# Mutations in a minibinder against a clostridial DUF3189 protein

The target is a DUF3189 family protein from Clostridia, or possibly one domain of it.

Target sequence: MKIIFYSYSGVHSAVVAGAAYLGLWSAQEAASLQFSGIPFFGCQESKSELRYLGNDKQGNQVYTLGVKGEMELVPRAIQDFLQLMEIPAQDLIMINTNLFINRMSRWGERLARYGLIKTGNFLARQGLKKDFPLLFKEVKKMLKRQGVLT

Starting binder sequence: MTAEEILRIVAEVLLIFGSDDAPDVLLAVARRYGGDFEEASVRYVERRRRDGDDDDDFRFRLAAWRRR

Structure prediction before any mutation:
């Protein structure tokens, strides 16, 4: 199975949620602003909006996706294609991490996209420090509903 | 095709070309892949227009394209 954490940028809340799911760091490490060990955090290099983070213990592949302003269209289109090609819906799970972040994090993502990379990444990091407990809790709840977690 | 390949192609077309132009680009890309992906792309575009669009101008253009 493949697990896709998606957001506006794909490199802020999505990679934080993906890293937390993979067990890369604890909530205490996140609270101390130790996002530096997270692959692709704040990365502006992109030939692809889809980024591989690693595999979980069950062998599920974990990715992030930046969808910009197409938060509804892109995920729905992907699911429609899987249905039309008769690929099981459980083969690809999509989690919207933008639902669980505050305005500071959202502004940081936008500023980084518009070229204010250092300022944008700083704001996103500070917002995510505050948001992480809720983000992680809600991500785990969504994964339980999808049957990924028990 | 794998779910990852589908995700990459569909996401990139929609993100690069937006919802207005993406159907035509998707069909052009799908023609080069052929097979199930091309058929799914045609069905997706038809579903999208049937379910979400009340644009009679689009339906007229699609009918004209099919007569060619």
């Amino acid at each position: 199975m493949k697990i896709i954490f998606y957001s506006y940028s794909g490199v802020h809340s999505a990679v934080v949620a993906g890293a937390a799911y993979l067990g890369l760091w604890s909530a205490q490490e996140a609270a101390s602003l130790q996002f530096s060990g997270i692959p692709f955090f704040g990365c502006q290099e992109s030939k692809s909006e889809l980024r591989y983070l690693g595999n979980d213990k069950q062998g599920n592949q974990v990715y992030t996706l930046g969808v910009k302003g197409e938060m509804e269209l892109v995920p729905r289109a992907i699911q429609d294609f899987l249905q039309l090609m008769e690929i099981p819906a459980q083969d690809l799970i999509m989690i919207n991490t933008n639902l669980f972040i505050n305005r500071m994090s959202r502004w940081g993502e936008r500023l980084a996209r518009y070229g204010l990379i250092k300022t944008g990444n700083f704001l996103a990091r500070q917002g995510l420090k505050k948001d992480f407990p809720l983000l992680f809790k809600e991500v785990k709840k969504m994964l339980k509903r999808q049957g990924v977690l028990t | 095709m794998t779910a990852e390949e589908i995700l990459r192609i569909v996401a990139e077309v929609l993100l690069i070309f937006g919802s207005d132009d993406a159907p035509d680009v998707l069909l052009a890309v799908a023609r080069r892949y052929g097979g199930d992906f091309e058929e799914a792309s045609v069905r997706y575009v038809e579903r999208r227009r049937r379910d979400g669009d009340d644009d009679d101008d689009f339906r007229f253009r699609l009918a004209a394209w099919r007569r060619r």

All structures and binding outcomes here are computed predictions, with no experimental measurement behind them.

## Y44F and R47I

For the Y44F/R47I design, predicted binding was about unchanged. In the binder's third helix, Tyr44 had rested on the target's Ala77, Asp80 and Phe81, and Arg47 on its Leu84. Neither replacement kept a steady contact, and the binder docked differently, so the tie said little about either side chain. The starting design remained the running best.

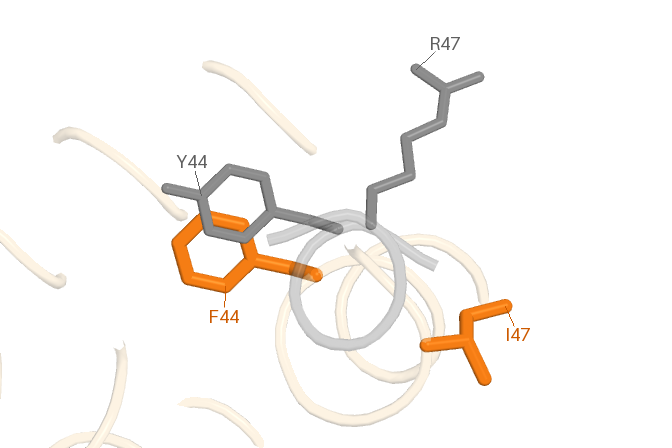
Y44F and R47I, with the old binder overlaid on the new pose, old side chains gray and new ones orange; target residues, blue in these close-ups, are too distant to appear. Only one of the repeated predictions is pictured each time, with dashes for its possible hydrogen bonds; some don't hold up in repeat predictions, and the text doesn't count them.

## D36K

Relative to the running best, D36K gave a poorer predicted binder. Asp36, in the third helix, had only grazed the target's Met85. With its charge reversed, the binder found no reliable placement, which so marginal a contact did not explain. The mutation was set aside.

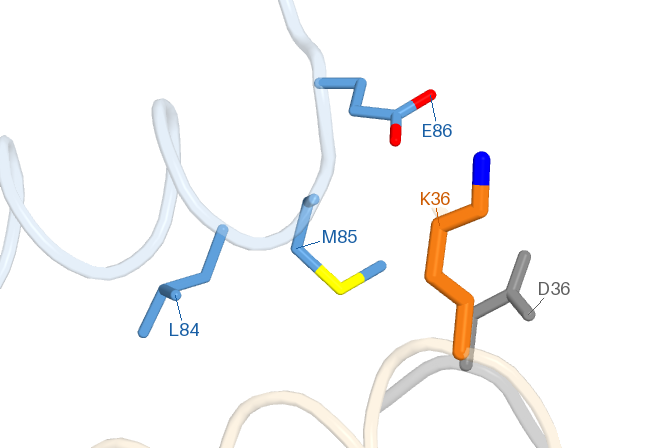
D36K beside the target's Leu84, Met85 and Glu86.

## S19L and Y44R

S19L with Y44R was roughly neutral for predicted binding. The binder's loop residue Ser19 had made no lasting contact, whereas Leu19 reached the target's hydrophobic Met85 and Ile87. Arg44 kept none of the tyrosine's packing. These exchanges came in a different binding arrangement, and neither mutation was kept.

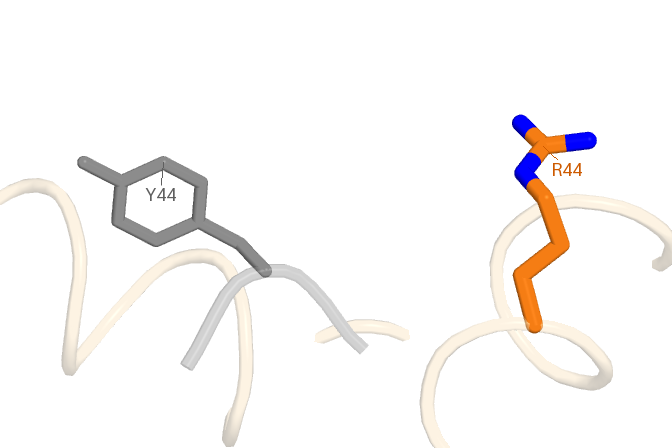
Y44R, with the old binder overlaid on the new pose and no target residue near enough to draw.

## D36E and Y44F

With D36E and Y44F, predicted affinity worsened. Both were conservative mutations, one lengthening an acid near the target's Met85 and the other removing the hydroxyl from a ring lying against its Ala77, Asp80 and Phe81. Even so, the complex could not be modelled with confidence. The loss could not be assigned to either, and both were dropped.

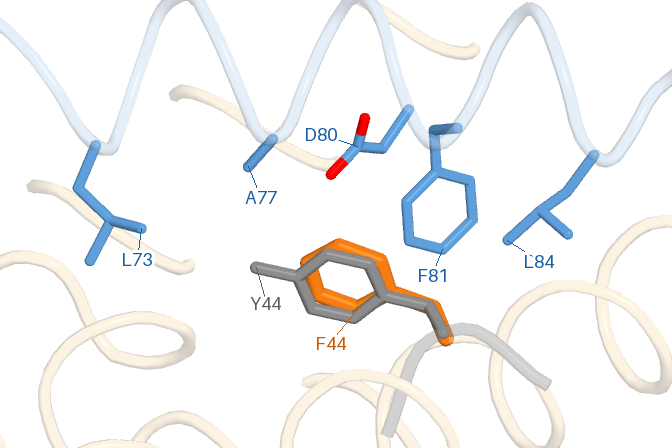
Y44F with the target's Leu73, Ala77, Asp80, Phe81 and Leu84.

## D51R

For the D51R design, the modelled interface bound better. Asp51, in the binder's third helix, had no steady partner. Arg51 formed a salt bridge with the target's Asp80 and lay against its Arg76, despite their like charges. The gain may have come from the new ion pair, from removing an acid in the vicinity of Asp80, or from both. This design became the running best.

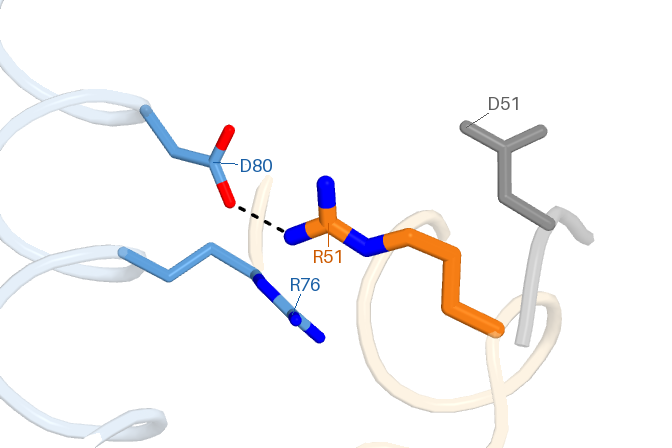
D51R with the target's Arg76 and Asp80.

## L7F

Compared with the running best, L7F weakened predicted binding. Leu7, in the binder's first helix, had sat among the target's Ile4, Leu50, Ile78 and Leu92. Phe7 kept Ile78 and Leu92 and reached Leu82, but lost Ile4 and Leu50. The binder shifted, and its Ala3, Glu4 and Arg51 also lost packing. The rigid ring was probably the wrong shape for this hydrophobic pocket, and leucine stayed.

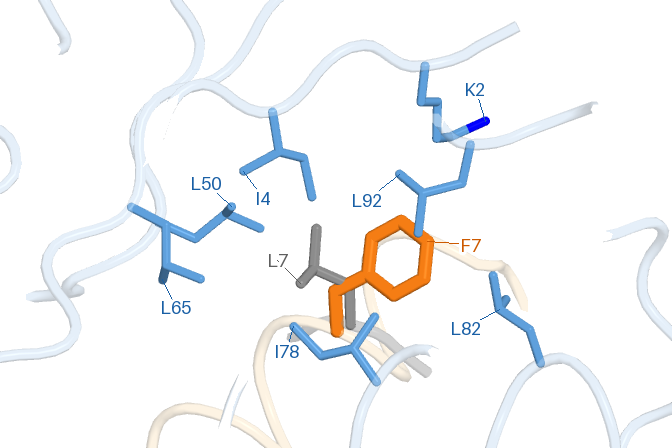
L7F among the target's Ile4, Leu50, Leu65, Ile78, Leu82 and Leu92.

## I6R and L7I

I6R with L7I was a large loss for predicted binding. The binder's Ile6 had covered the target's Phe81 and Met85, next to the pocket holding Leu7, and the mutated binder had no dependable pose. A charge on that nonpolar surface was a plausible cause, although the different branching of isoleucine at position 7 could also have mattered. Neither mutation was retained.

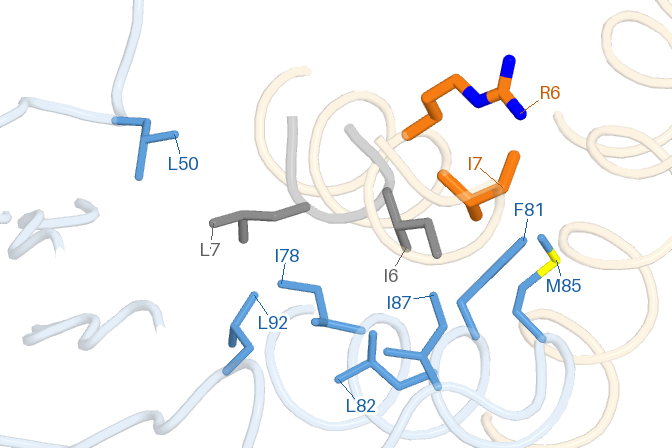
I6R and L7I overlaid on the earlier pose, with the target's Leu50, Ile78, Phe81, Met85 and Leu92.

## A11T and L14Y

With A11T and L14Y, both in the first helix, predicted affinity improved. Ala11 had only brushed the target's Leu65 and Val74, while Thr11 packed against them. Leu14 had touched Val74, while Tyr14 spread across the target's Glu70, Leu73, Val74 and Ala77.

Nearby, the binder's Leu7 gained the target's Leu65 and Val10 gained its Ile78, though Leu15 lost Val74. The larger side chains seemed to fill spare room, but their contributions were not separated. Both were carried into the new running best.

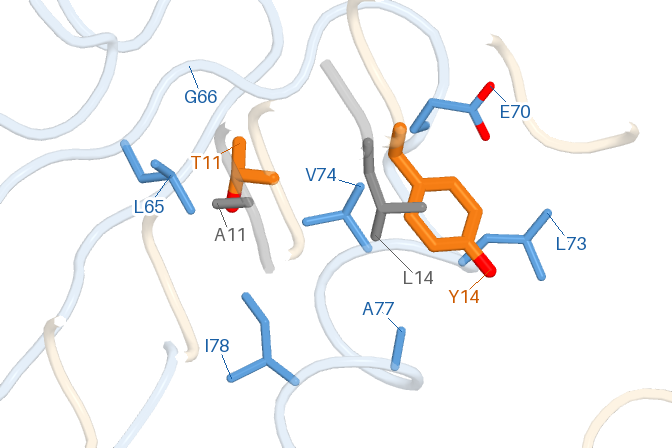
A11T and L14Y with the target's Leu65, Glu70, Leu73, Val74 and Ala77.

## E4L and Y14G

For the E4L/Y14G design, the interface was predicted to bind far worse. The binder's Glu4 had hydrogen-bonded to the target's Tyr63 and packed on its Lys2 and Leu50; Leu4 did neither. Gly14 gave up the tyrosine's broad footprint, merely skimming the target's Phe81 in a shifted pose. Glycine also tends to destabilize helices. Either mutation could have been costly, and both were discarded.

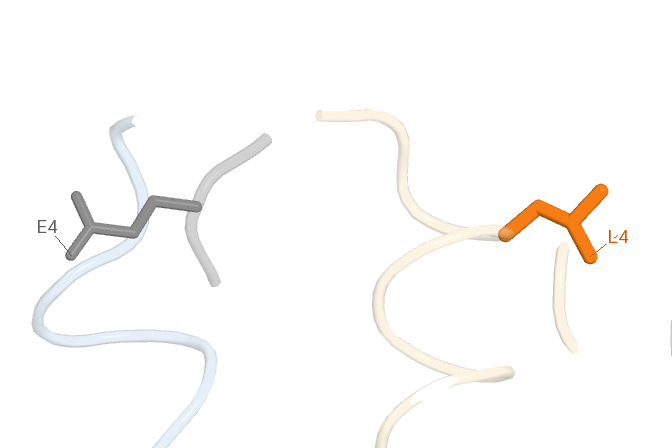
E4L, with the old binder overlaid on the new pose and no target residue within drawing range.

## V10T

Against the running best, V10T made a much poorer predicted binder. Val10, in the first helix, had packed on the target's Ala77, Ile78 and Phe81, and Thr10 lost the Phe81 contact. The two side chains are nearly the same shape, so the likely cost was placing a hydroxyl where a methyl had met nonpolar neighbours. Valine was retained.

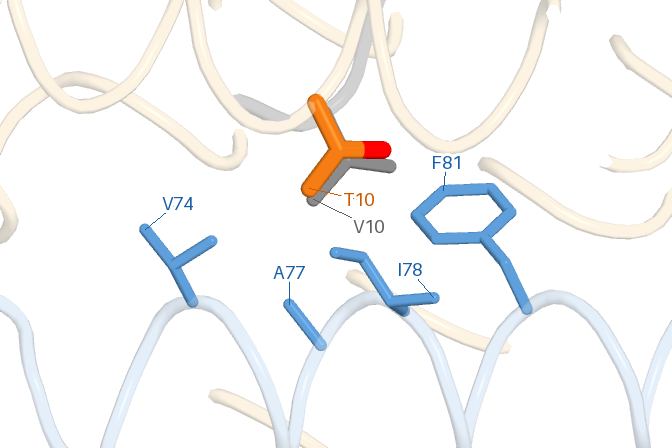
V10T with the target's Val74, Ala77, Ile78 and Phe81.

## Y14Q and S41A

Y14Q with S41A was a loss for predicted binding. The binder settled into another orientation, in which Gln14 met the target's Phe81 instead of the patch from Glu70 to Ala77. Ala41, in the third helix, lost the serine's contact with Phe81. The result was consistent with a useful role for the Tyr14 ring, without isolating it. The running best was unchanged.

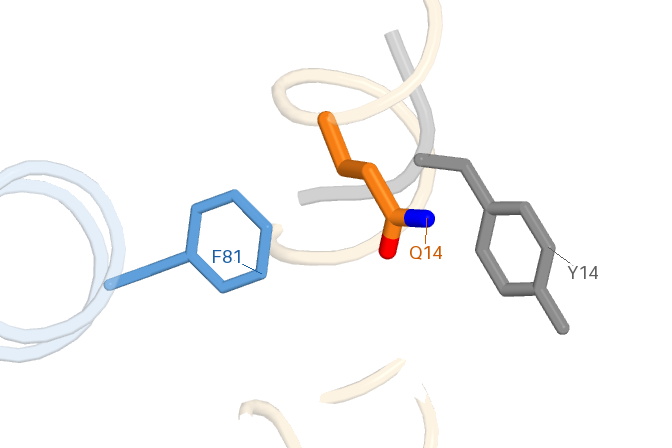
Y14Q beside the target's Phe81, with the old binder overlaid on the new pose.

## L15M and R51Q

With L15M and R51Q, expected affinity fell. The binder's Leu15 had lain against the target's Glu49, Val67 and Lys68; the more flexible Met15 exchanged Glu49 for Glu70. Uncharged Gln51 lost both the salt bridge to the target's Asp80 and the packing on its Arg76. This design alone could not show which mattered, and neither mutation was adopted.

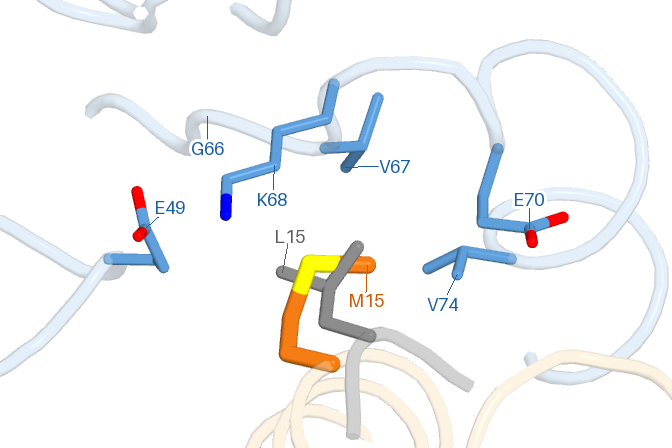
L15M with the target's Glu49, Val67, Lys68 and Glu70.

## A3F

For the A3F design, the modelled interface bound much worse. Ala3, early in the first helix, had touched the target's Leu92, and Phe3 added its Lys2, Tyr63 and Leu82. However, the binder's Glu4 lost Lys2, and its Leu7 lost Leu65 and Leu92 while gaining Leu82. The ring apparently made its own contacts by disturbing the fit of its neighbours. Alanine stayed.

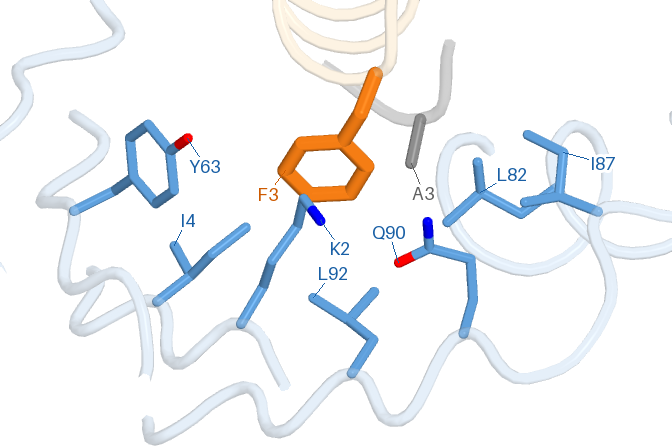
A3F with the target's Lys2, Tyr63, Leu82 and Leu92.

## S19W

Relative to the running best, S19W gave a far poorer predicted binder. The loop serine had lightly touched the target's Glu70 and Leu73. Trp19 packed on Leu73, but the pose moved and the binder's Arg47 lost its packing on the target's Asp80. The bulky indole may have been hard to accommodate at this edge, and it was not kept.

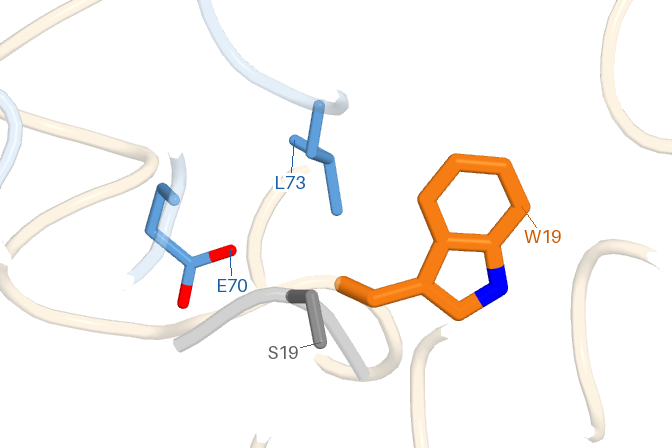
S19W beside the target's Glu70 and Leu73.

## L26E and D36S

L26E with D36S was a large loss for predicted binding. Leu26, in the binder's second helix, had packed on the target's Phe81. The binder docked differently, with neither Glu26 nor Ser36 in steady contact. A carboxylate is a poor substitute for leucine against an aromatic ring, making L26E the likelier culprit, though it was not tested alone. Both mutations were dropped.

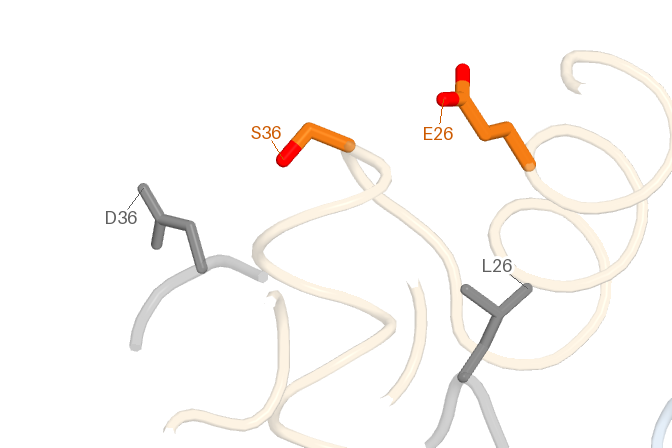
L26E and D36S, with the old binder overlaid on the new pose and no target residue close enough to show.

## R51S

With R51S, predicted affinity was about maintained. Ser51 lost the arginine's contacts with the target's Arg76 and Asp80, and the binder's Arg47 no longer packed on Asp80. The salt bridge therefore looked dispensable here. By inference, D51R may have helped mainly by removing aspartate, and L15M became the stronger suspect in the L15M/R51Q loss. The running best kept Arg51.

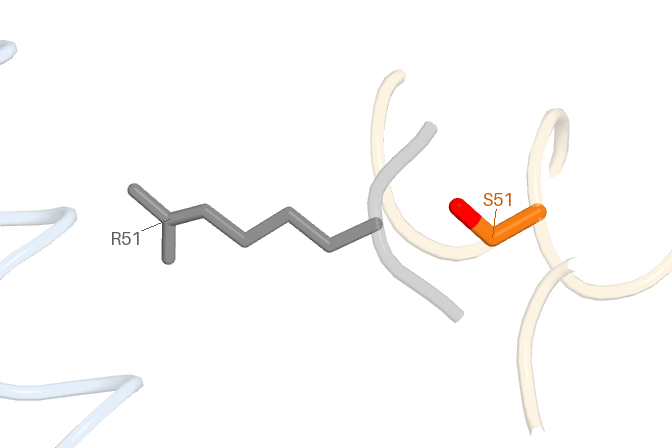
R51S, with the old binder overlaid on the new pose and no target residue near enough to appear.

## D36K and S41A

For the D36K/S41A design, the interface was predicted to bind better. Lys36 formed a salt bridge with the target's Glu86, where aspartate had offered a like charge. Ala41 kept the contact with the target's Phe81, using a less polar side chain that favors helices. The binder's Ala40 lost packing on the target's Met85, and Arg47 on its Asp80.

D36K alone had fared worse in the starting design, and S41A had fared worse alongside Y14Q, so the benefit seemed to depend on context and could not be credited to either. Both entered the new running best.

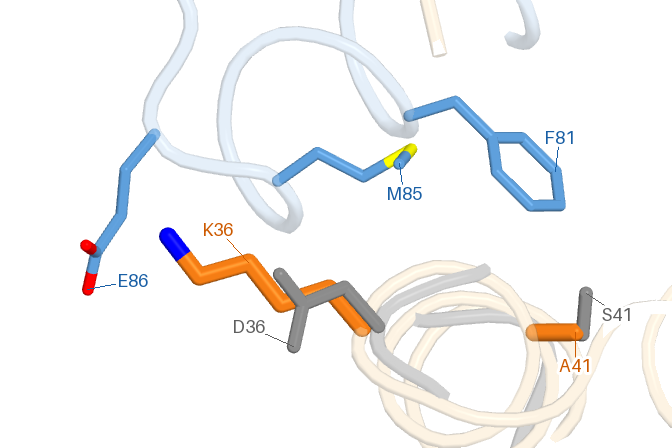
D36K and S41A with the target's Phe81, Met85 and Glu86.

## L26Q and D53Y

Compared with the running best, L26Q with D53Y greatly weakened predicted binding. Gln26 lost the leucine's contact with the target's Phe81, and the binder took up a different pose. Position 53, in the third helix, had no steady target contact before or after. A polar residue at position 26 had again accompanied a large loss, though again with a second mutation present. Neither was kept.

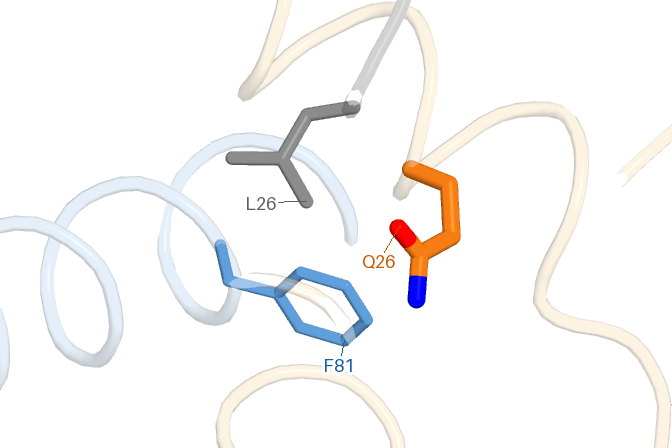
L26Q beside the target's Phe81.

## A3E and L15T

A3E with L15T was a large loss for predicted binding. Glu3 lost the alanine's contact with the target's Leu92, and the shorter Thr15 no longer held its Glu49, Val67 or Lys68. The pose slipped, costing the binder's Glu4 and Ile6 packing as well. Polar replacements at both ends of the first helix probably loosened its seating, and both were rejected.

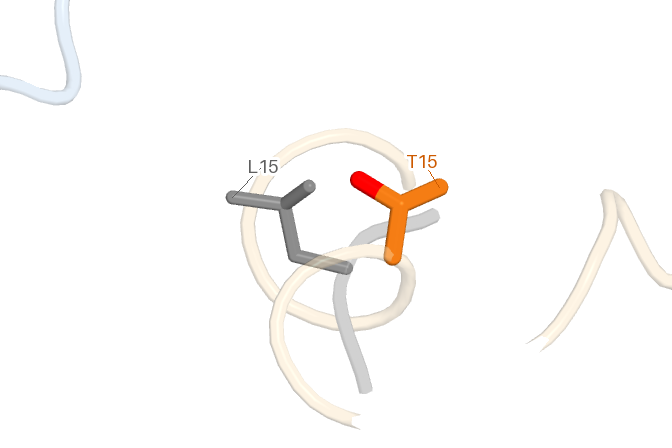
L15T, with the old binder overlaid on the new pose and no target residue in drawing range.

## The overall best design

The best design carried A11T, L14Y, D36K, S41A and D51R. It was predicted to bind far better than the starting design, with a confidently modelled interface.

Final binder sequence: MTAEEILRIVTEVYLIFGSDDAPDVLLAVARRYGGKFEEAAVRYVERRRRRGDDDDDFRFRLAAWRRR

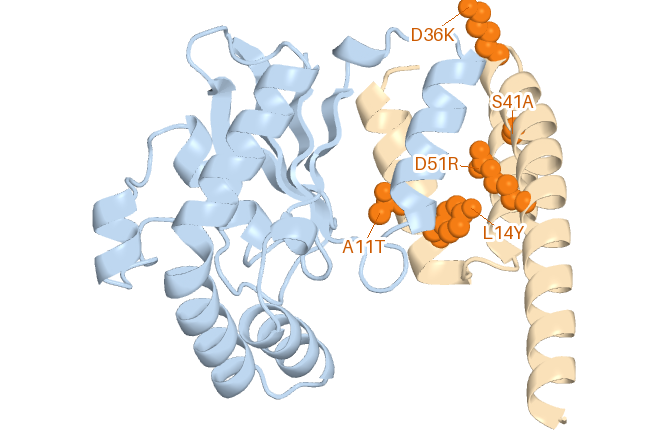
The whole final complex, with the target pale blue, the binder pale orange and side chains that differ from the start as orange spheres.

## What this target wants from a binder

The predictions favored a closely fitted, largely hydrophobic first helix. Single mutations gave the clearest guidance: a small residue at binder position 3 against the target's Leu92, leucine at 7 in the pocket of Ile4, Leu50, Leu65, Ile78 and Leu92, and nonpolar valine at 10 against Ala77, Ile78 and Phe81. Paired mutations supported the binder's Thr11 and Tyr14 over the target's Val74 region, Leu15 beside its Val67, and Glu4 hydrogen-bonded to its Tyr63.

The target's Phe81 was a hub, surrounded by the binder's Ile6, Val10, Leu26, Phe37, Ala40, Ala41 and Tyr44, and the models favored nonpolar or aromatic side chains there. At the rim, the binder's Lys36 paired with the target's Glu86, and Arg47 and Arg51 with its Asp80. These charges were less certain requirements, since Lys36 helped only in combination and serine did about as well at 51.

The predictions argued against bulky rings at binder positions 3, 7 and 19, aspartate at 51, and a hydroxyl at 10, and more tentatively against polar or charged residues at 6 and 26. Added contacts were favored when they left the neighbouring packing largely intact.